Target: a histidine kinase from Dietzia, possibly a single domain of it.

Target sequence: MRGLIEDLLILSRIEAQNLDIAHERLDLGEVVRNVTESLQPAAVRAGLALVEQVEPAEVIGDALQLERAVTNLVSNAIKFTLGGGSVTVGPTVDEHVATITVADTGIGIPEAEQEHLGTRFFRSSTAQHRSIPGTGLGVNIVQAIADAHGGGLDFDSVEGEGTTFRLAVPLWSAGAGSPTT

Starting minibinder sequence: SYLDRFSKKTQKDWKKFKPLIKKAKTPKELIKLAIDFVENNEDADSDAQQDLFNDVEVALLNLGDDGKYSDAFGDLSYGYSPKEYLKEIKKLL

Modelled complex:
Amino acid sequence: MRGLIEDLLILSRIEAQNLDIAHERLDLGEVVRNVTESLQPAAVRAGLALVEQVEPAEVIGDALQLERAVTNLVSNAIKFTLGGGSVTVGPTVDEHVATITVADTGIGIPEAEQEHLGTRFFRSSTAQHRSIPGTGLGVNIVQAIADAHGGGLDFDSVEGEGTTFRLAVPLWSAGAGSPTT
Amino acid sequence: SYLDRFSKKTQKDWKKFKPLIKKAKTPKELIKLAIDFVENNEDADSDAQQDLFNDVEVALLNLGDDGKYSDAFGDLSYGYSPKEYLKEIKKLL
């Protein structure tokens, strides 16, 4: 069992570490493809289907940090999905936002634990908790990366049915001011 | 690219290190590779060290680790100095 004090110390160090990201044009579809390809052996070993559903989604950001974020979400999904299940990963594009969705058919997050998790996303840093088994600090790291990109992280979960995380990043054209006349 | 921002020594070591990660057959081999890289690149950019630990974490998962070793590498990449990294990852041996 990992102690609460150790988790709080690590969280404090993450928050003290200013996430200075690169600002380069990149395709979130390639980020997702790179991560899913690298984790296929883990999915196969777990008896899972790891499926990518990608479309082009250009953003300004840091490919290394976004790969870390997606790797964290996908590795968690693999850990909490039972054999015979699936993990589906892919960006979807809306008018101004690209959203990387990581959806699993796993054990889900109990509603009581979801309440604590939601509180931490919307409240001051003094009350941060982790009650999801085996997730460690991963969700907080993904939140920090999302914030650094001007985006966000949310989730939906039903215990016994699975979890969906959504990492939103602004599209390049929305942030670049691309005049066409 | 991120790699172009690292010193030439770190770039060379990183290019040699990545194939060795893929070839490793045990968690102890991966941990030793990580220790060797950090000890020989203690002045590396923090992003290079974080990329290393991400690659090791993925390799551990692909070997079937259920978090015993892989969670430590994900957590250690944030907020630790190189000396703290070495101290903590050596405990995994």

All structures and binding effects described here are computed predictions, not measurements, however plausible they seem.

## Variant 1: I89M

Scoring of I89M against the target places it below the starting design, which remains the template. Position 89, in binder helix 5, has no steady contact with the target as either isoleucine or methionine. The interface contacts do not explain the drop, though the more flexible methionine may suit the binder's own packing less well.

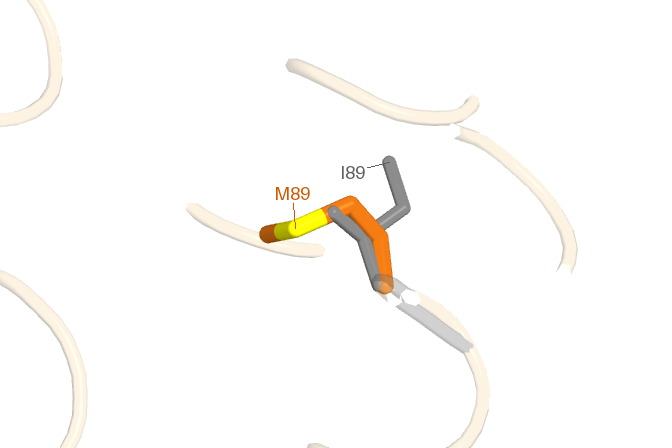
I89M, with no target residue near enough to draw; close-ups show the old side chain in gray, the new one in orange and target residues in blue. Each close-up shows one of several predicted models, with close polar atoms joined by dashes; the discussion ignores those that don't recur across predictions.

## Variant 2: Y80N

The substitution is Y80N, in a binder loop. Predicted outcome: loss of affinity. The tyrosine grazes target I10 and R13, while the shorter asparagine only brushes R13. Even light contact between a ring and the nonpolar I10 may be worth something. The template keeps Y80.

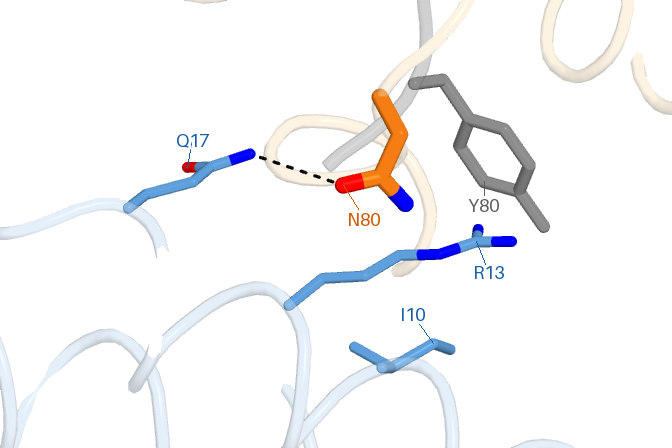
Y80N, with target I10, R13 and Q17.

## Variant 3: D51K

In the D51K variant, the binder's predicted hold on the target is much stronger. Both side chains lie against target L64 from binder helix 3, but lysine also forms a salt bridge with target E67. Replacing a negative charge near this glutamate with a positive one probably accounts for much of the gain.

Elsewhere, binder E57 gains a salt bridge with target R68, binder Q50 stops resting on that arginine, and binder Y78 meets target Q17. This variant becomes the template.

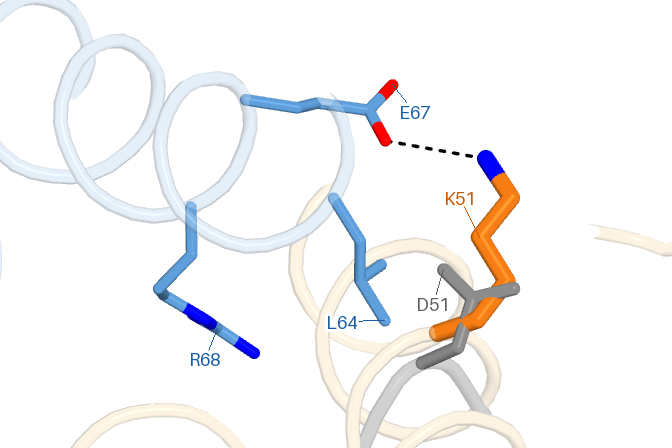
D51K, with target L64, E67 and R68.

## Variant 4: F53Y

Scoring of F53Y places it about level with the template. The phenylalanine, in binder helix 3, only skims target R68, and the tyrosine has no steady target contact. Binder Q50 also loses a hydrogen bond to target Q65. The added hydroxyl apparently finds no useful partner, and F53 stays.

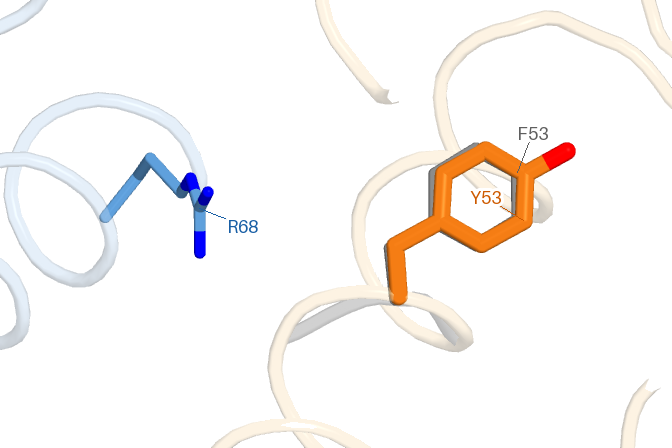
F53Y, with target R68.

## Variant 5: L63F

Next is L63F, in binder helix 3. Predicted outcome: lower affinity. The leucine's backbone forms a hydrogen bond with target R45, whereas phenylalanine makes only glancing contact there. Binder Y78 also loses touch with target Q17. The bulkier ring may shift the backbone out of bonding position, so the template retains L63.

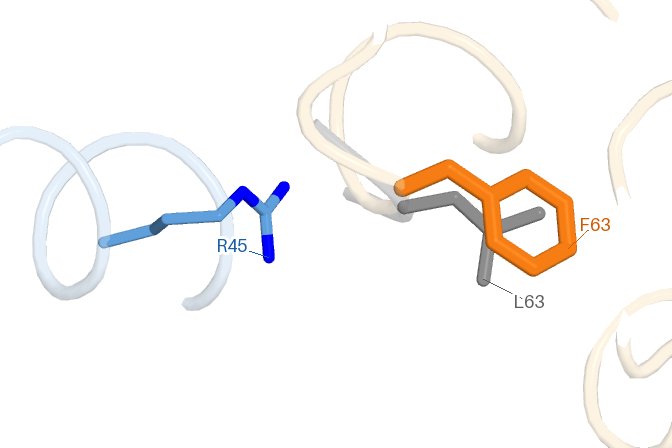
L63F, with target R45.

## Variant 6: N54Q

With N54Q, the binder's modelled hold on the target is essentially unchanged. The asparagine, in binder helix 3, touches target T71 and forms a hydrogen bond with it. Glutamine, one methylene longer, instead lies along target R68 and bonds to its backbone. One polar arrangement seems to replace another of similar value, and the substitution is not adopted.

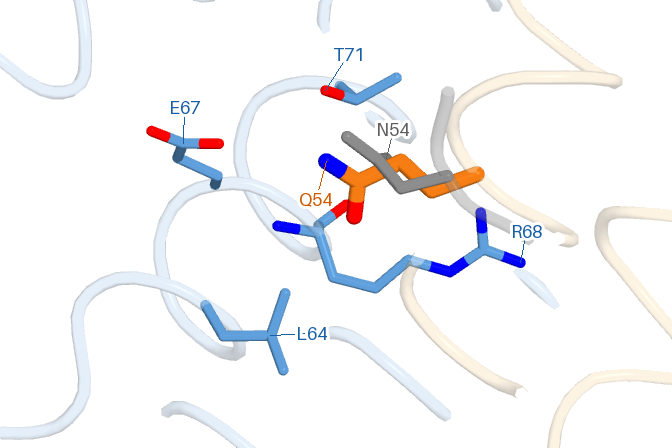
N54Q, with target L64, E67, R68 and T71.

## Variant 7: R5V

Scoring of R5V puts it roughly even with the template. Valine in this binder loop gives up the arginine's salt bridge with target D62 and makes no steady contact of its own.

Other contacts rearrange. Binder Q50 moves its hydrogen bond from target Q65 to R68. Binder D71 and D75 lose their salt bridges with target K79 and R2, with D71 now touching target T135 and D75 bonding to target N72. Either these changes offset one another or the R5 bridge contributes little. R5 stays.

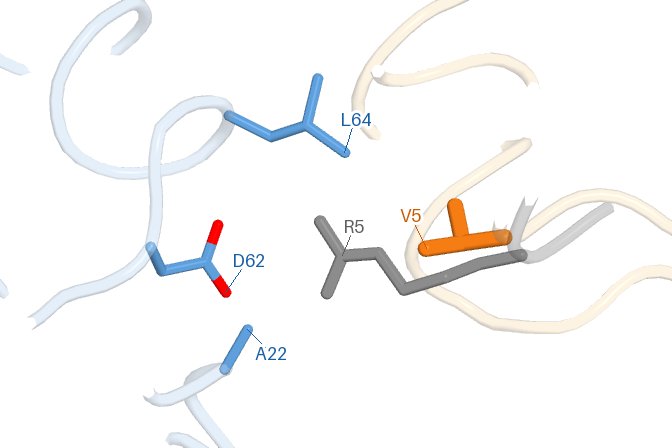
R5V, with target A22, D62 and L64.

## Variant 8: N54L

The substitution is N54L. Predicted outcome: gain of affinity. Leucine gives up the hydrogen bond to target T71 but nestles among target E67, R68 and T71. Although these residues are charged or polar, their carbon atoms offer a nonpolar surface, which leucine probably covers better than either amide does. The gain comes despite binder Y78 losing contact with target Q17, and L54 joins K51 in the template.

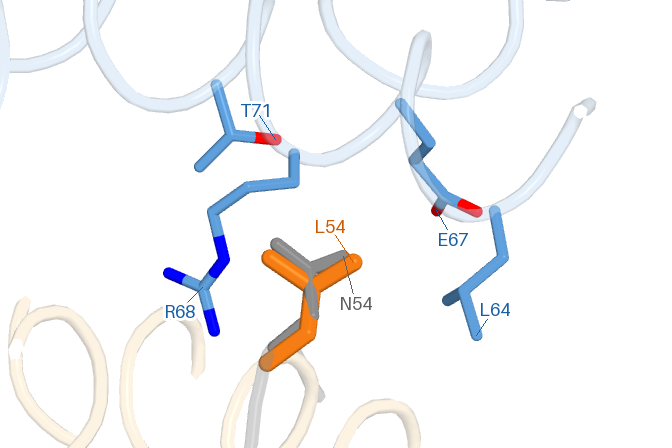
N54L, with target L64, E67, R68 and T71.

## Variant 9: S70D

In the S70D variant, the binder's predicted grip is much weaker. The serine, in binder helix 4, has no steady target contact, while aspartate forms a salt bridge with target K79. Nearby, binder D71 gains contact with target G134, including a hydrogen bond to its backbone, and binder D75 bonds to target T135.

However, binder E57 loses its salt bridge with target R68, and binder Y78 its hydrogen bond to target Q65. The new charge pair may pull the binder away from these more valuable contacts. The template keeps S70.

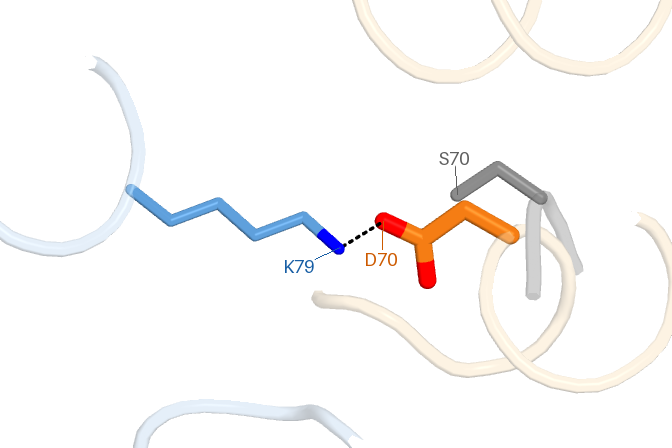
S70D, with target K79.

## Variant 10: S77A

Scoring of S77A against the target places it above the template. The serine, in binder helix 4, grazes target R68, and the alanine grazes target Q17. Binder Y80 stops leaning on target R13. These contacts do not explain the gain, but alanine favors helices more than serine does and may steady the segment carrying binder Y78. A77 is carried forward along with K51 and L54.

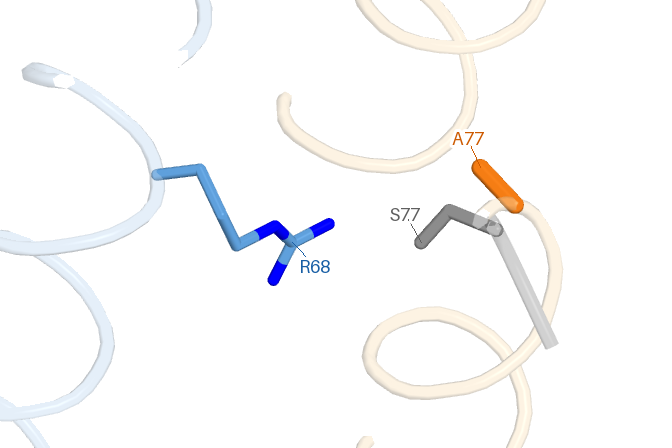
S77A, with target R68.

## Variant 11: E57D

Next is E57D, in binder helix 3. Predicted outcome: a large loss of affinity. Glutamate forms a salt bridge with target R68, while aspartate has no steady target contact. The charge is the same, so the shorter reach is the likely problem.

Binder L61 also comes away from target L39, and binder Y78 from target Q65. New hydrogen bonds from binder D71 and D75, to the target G134 backbone and T135 respectively, evidently do not compensate. E57 stays.

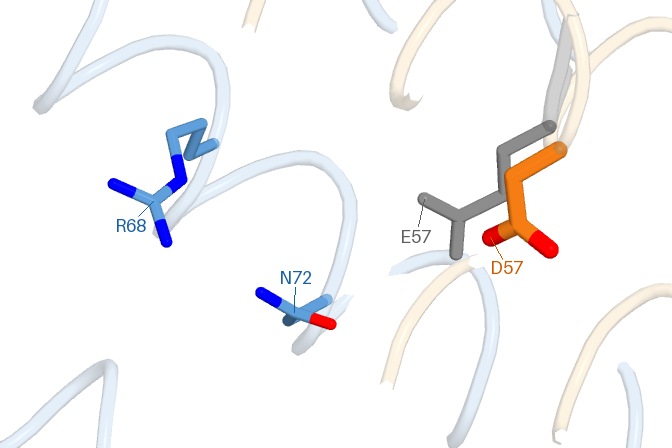
E57D, with target R68 and N72.

## Variant 12: E84V

With E84V, the binder's computed hold on the target is far weaker. The glutamate, in binder helix 5, forms a salt bridge with target R13, and valine makes no steady contact in its place. The bridges from binder E57 to target R68 and from binder D75 to target R2 also disappear, as does the contact of D75 with target L137. This spread suggests that E84 helps position the whole binder, and the template retains it.

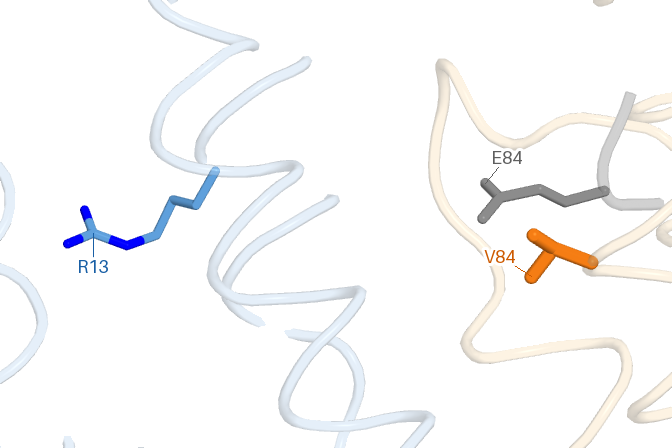
E84V, with target R13.

## Variant 13: K51G

Scoring of K51G places it far below the template. Glycine cannot form the lysine's salt bridge with target E67 and hardly reaches target L64. Binder Y2 loses its contacts with target A63 and E67, and binder D47 leaves L64. Binder Q50 gains a backbone hydrogen bond to target R68 and binder L61 meets target S75, apparently to little benefit.

Glycine may also loosen the helix. Together with D51K, this suggests that position 51 benefits from both a substantial side chain and a positive charge. K51 stays.

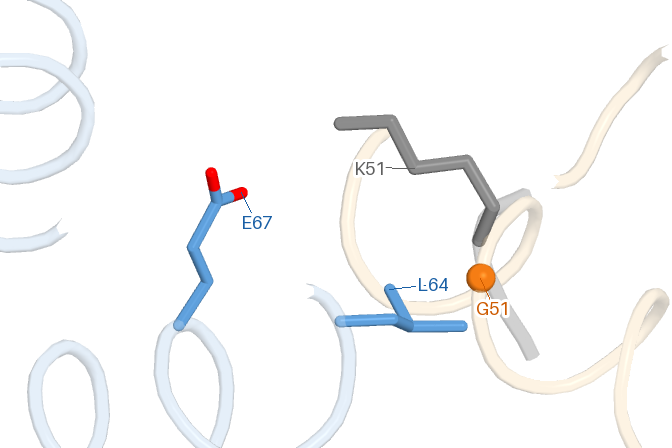
K51G, with target L64 and E67.

## Variant 14: Y78F

The substitution is Y78F, in binder helix 4. Predicted outcome: reduced affinity. The tyrosine sits against target I14, L19, Q65, R68 and I141, with a hydrogen bond to Q65 and another from its backbone to target Q17. Phenylalanine keeps I14, L19 and I141 and adds target I145, but loses Q17, Q65 and R68.

Binder D75 gains a hydrogen bond to target T135, and binder Y80 returns to target R13. The ring alone seems to satisfy the nonpolar part of this site, while the hydroxyl probably secures the polar edge. The template keeps Y78.

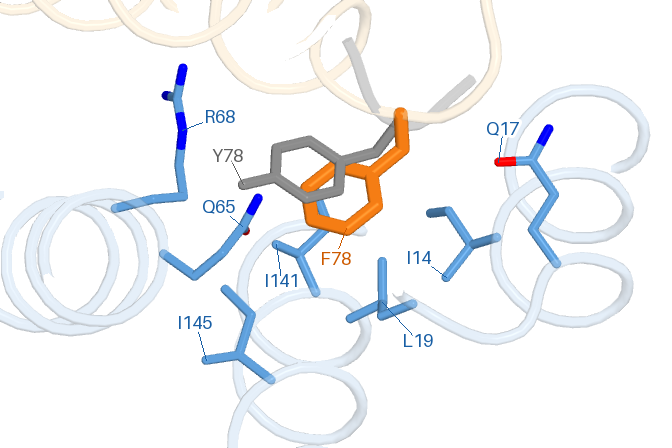
Y78F, with target I14, Q17, L19, Q65, R68, I141 and I145.

## Variant 15: L54Q

In the L54Q variant, the binder's predicted hold is much weaker. Of the leucine's target partners E67, R68 and T71, glutamine retains only R68. Binder E57 loses its salt bridge with that arginine, and binder Y78 no longer rests on target Q65. Glutamine matched asparagine earlier, so this result again points to a preference for leucine's nonpolar surface over an amide. L54 stays.

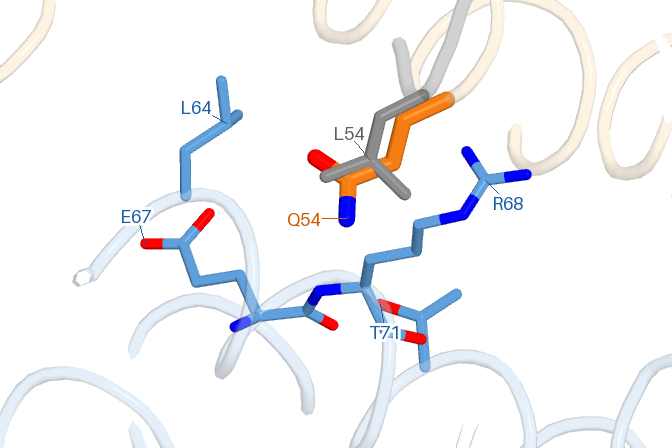
L54Q, with target L64, E67, R68 and T71.

## Variant 16: L54F

Scoring of L54F puts it well below the template, by a large margin. The ring lies against target L64 and R68, abandoning E67 and T71. Binder K51 loses its salt bridge with target E67 and binder Y78 stops resting on target Q65, although binder G74 gains a backbone hydrogen bond to R68. Being hydrophobic is evidently not enough, and the broad, rigid ring probably fits poorly where leucine sits well. The template is unchanged.

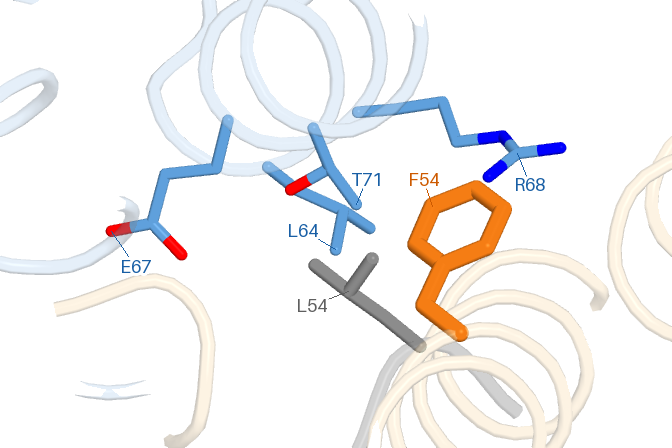
L54F, with target L64, E67, R68 and T71.

## Variant 17: Y78L

Next is Y78L. Predicted outcome: a steep fall in affinity. Leucine touches only target R68 and I141, giving up I14, L19 and the hydrogen bonds to Q17 and Q65. Binder Y80 regains contact with target R13, but binder E57 loses its salt bridge with R68. The drop is larger than with phenylalanine, suggesting that an aromatic ring is needed to span this nonpolar patch. Y78 stays.

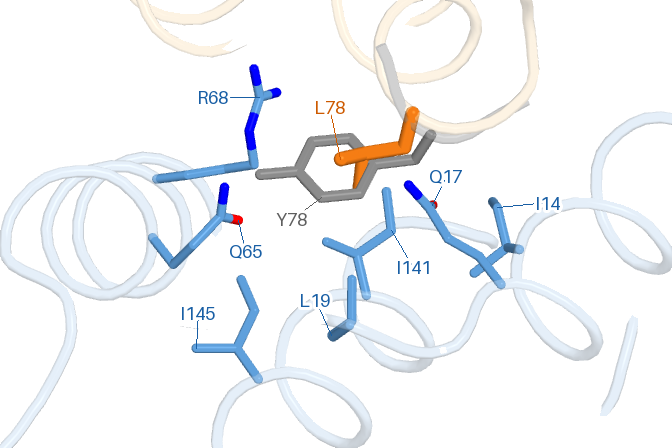
Y78L, with target I14, Q17, L19, Q65, R68, I141 and I145.

## Variant 18: Y80F

With Y80F, the binder's modelled hold on the target is weaker. The tyrosine rests on target I10. Phenylalanine keeps that contact and adds target R13, while binder D75 also reaches I10, so the contacts do not explain the loss. Tyrosine outperforms both replacements tried in this loop, and the template keeps it.

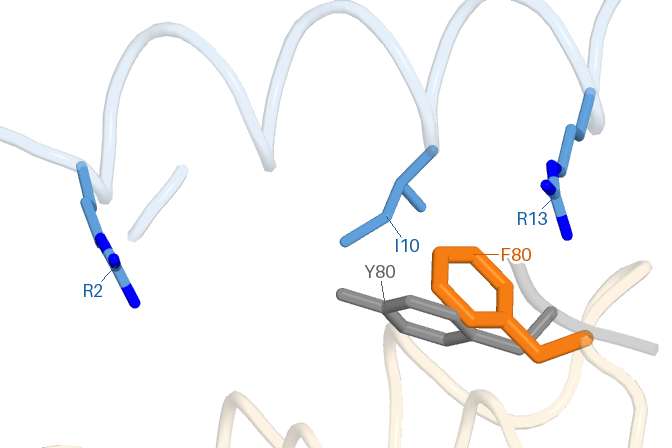
Y80F, with target R2, I10 and R13.

## Final design

The best design is the S77A variant, which carries D51K, N54L and S77A. It is predicted to bind far better than the starting design, and its interface is modelled with confidence.

Final sequence: SYLDRFSKKTQKDWKKFKPLIKKAKTPKELIKLAIDFVENNEDADSDAQQKLFLDVEVALLNLGDDGKYSDAFGDLAYGYSPKEYLKEIKKLL

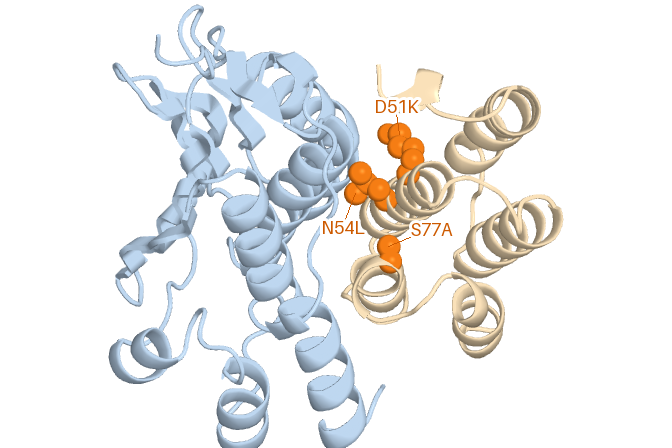
The whole final complex, with the target in pale blue, the binder in pale orange and the side chains that differ from the start as orange spheres.

## What the target wants from a binder

Along the target helix bearing L64, E67, R68 and T71, the predictions favor a closely fitted set of side chains on binder helix 3. Position 51 does best with lysine, which covers L64 and pairs with E67. Position 54 calls for leucine over an amide or a phenyl ring, and position 57 needs the reach of glutamate to pair with R68.

Binder Y78 appears to be another anchor, with its ring against target I14, L19 and I141 and its hydroxyl suited to Q65. Around it, the predictions favor alanine at 77, tyrosine at 80 beside target I10, and glutamate at 84 opposite target R13. They also support keeping binder L63, whose backbone bonds to target R45, and I89, which lies away from the interface. Binder positions 5 and 53 tolerate the substitutions tried.

The computed results argue against shortening or removing the charged side chains at 51, 57 and 84, replacing either tyrosine at 78 or 80, or placing aspartate at 70. A new salt bridge or hydrogen bond does not guarantee a predicted gain, particularly when the contacts around target Q65, E67 and R68 are lost along the way.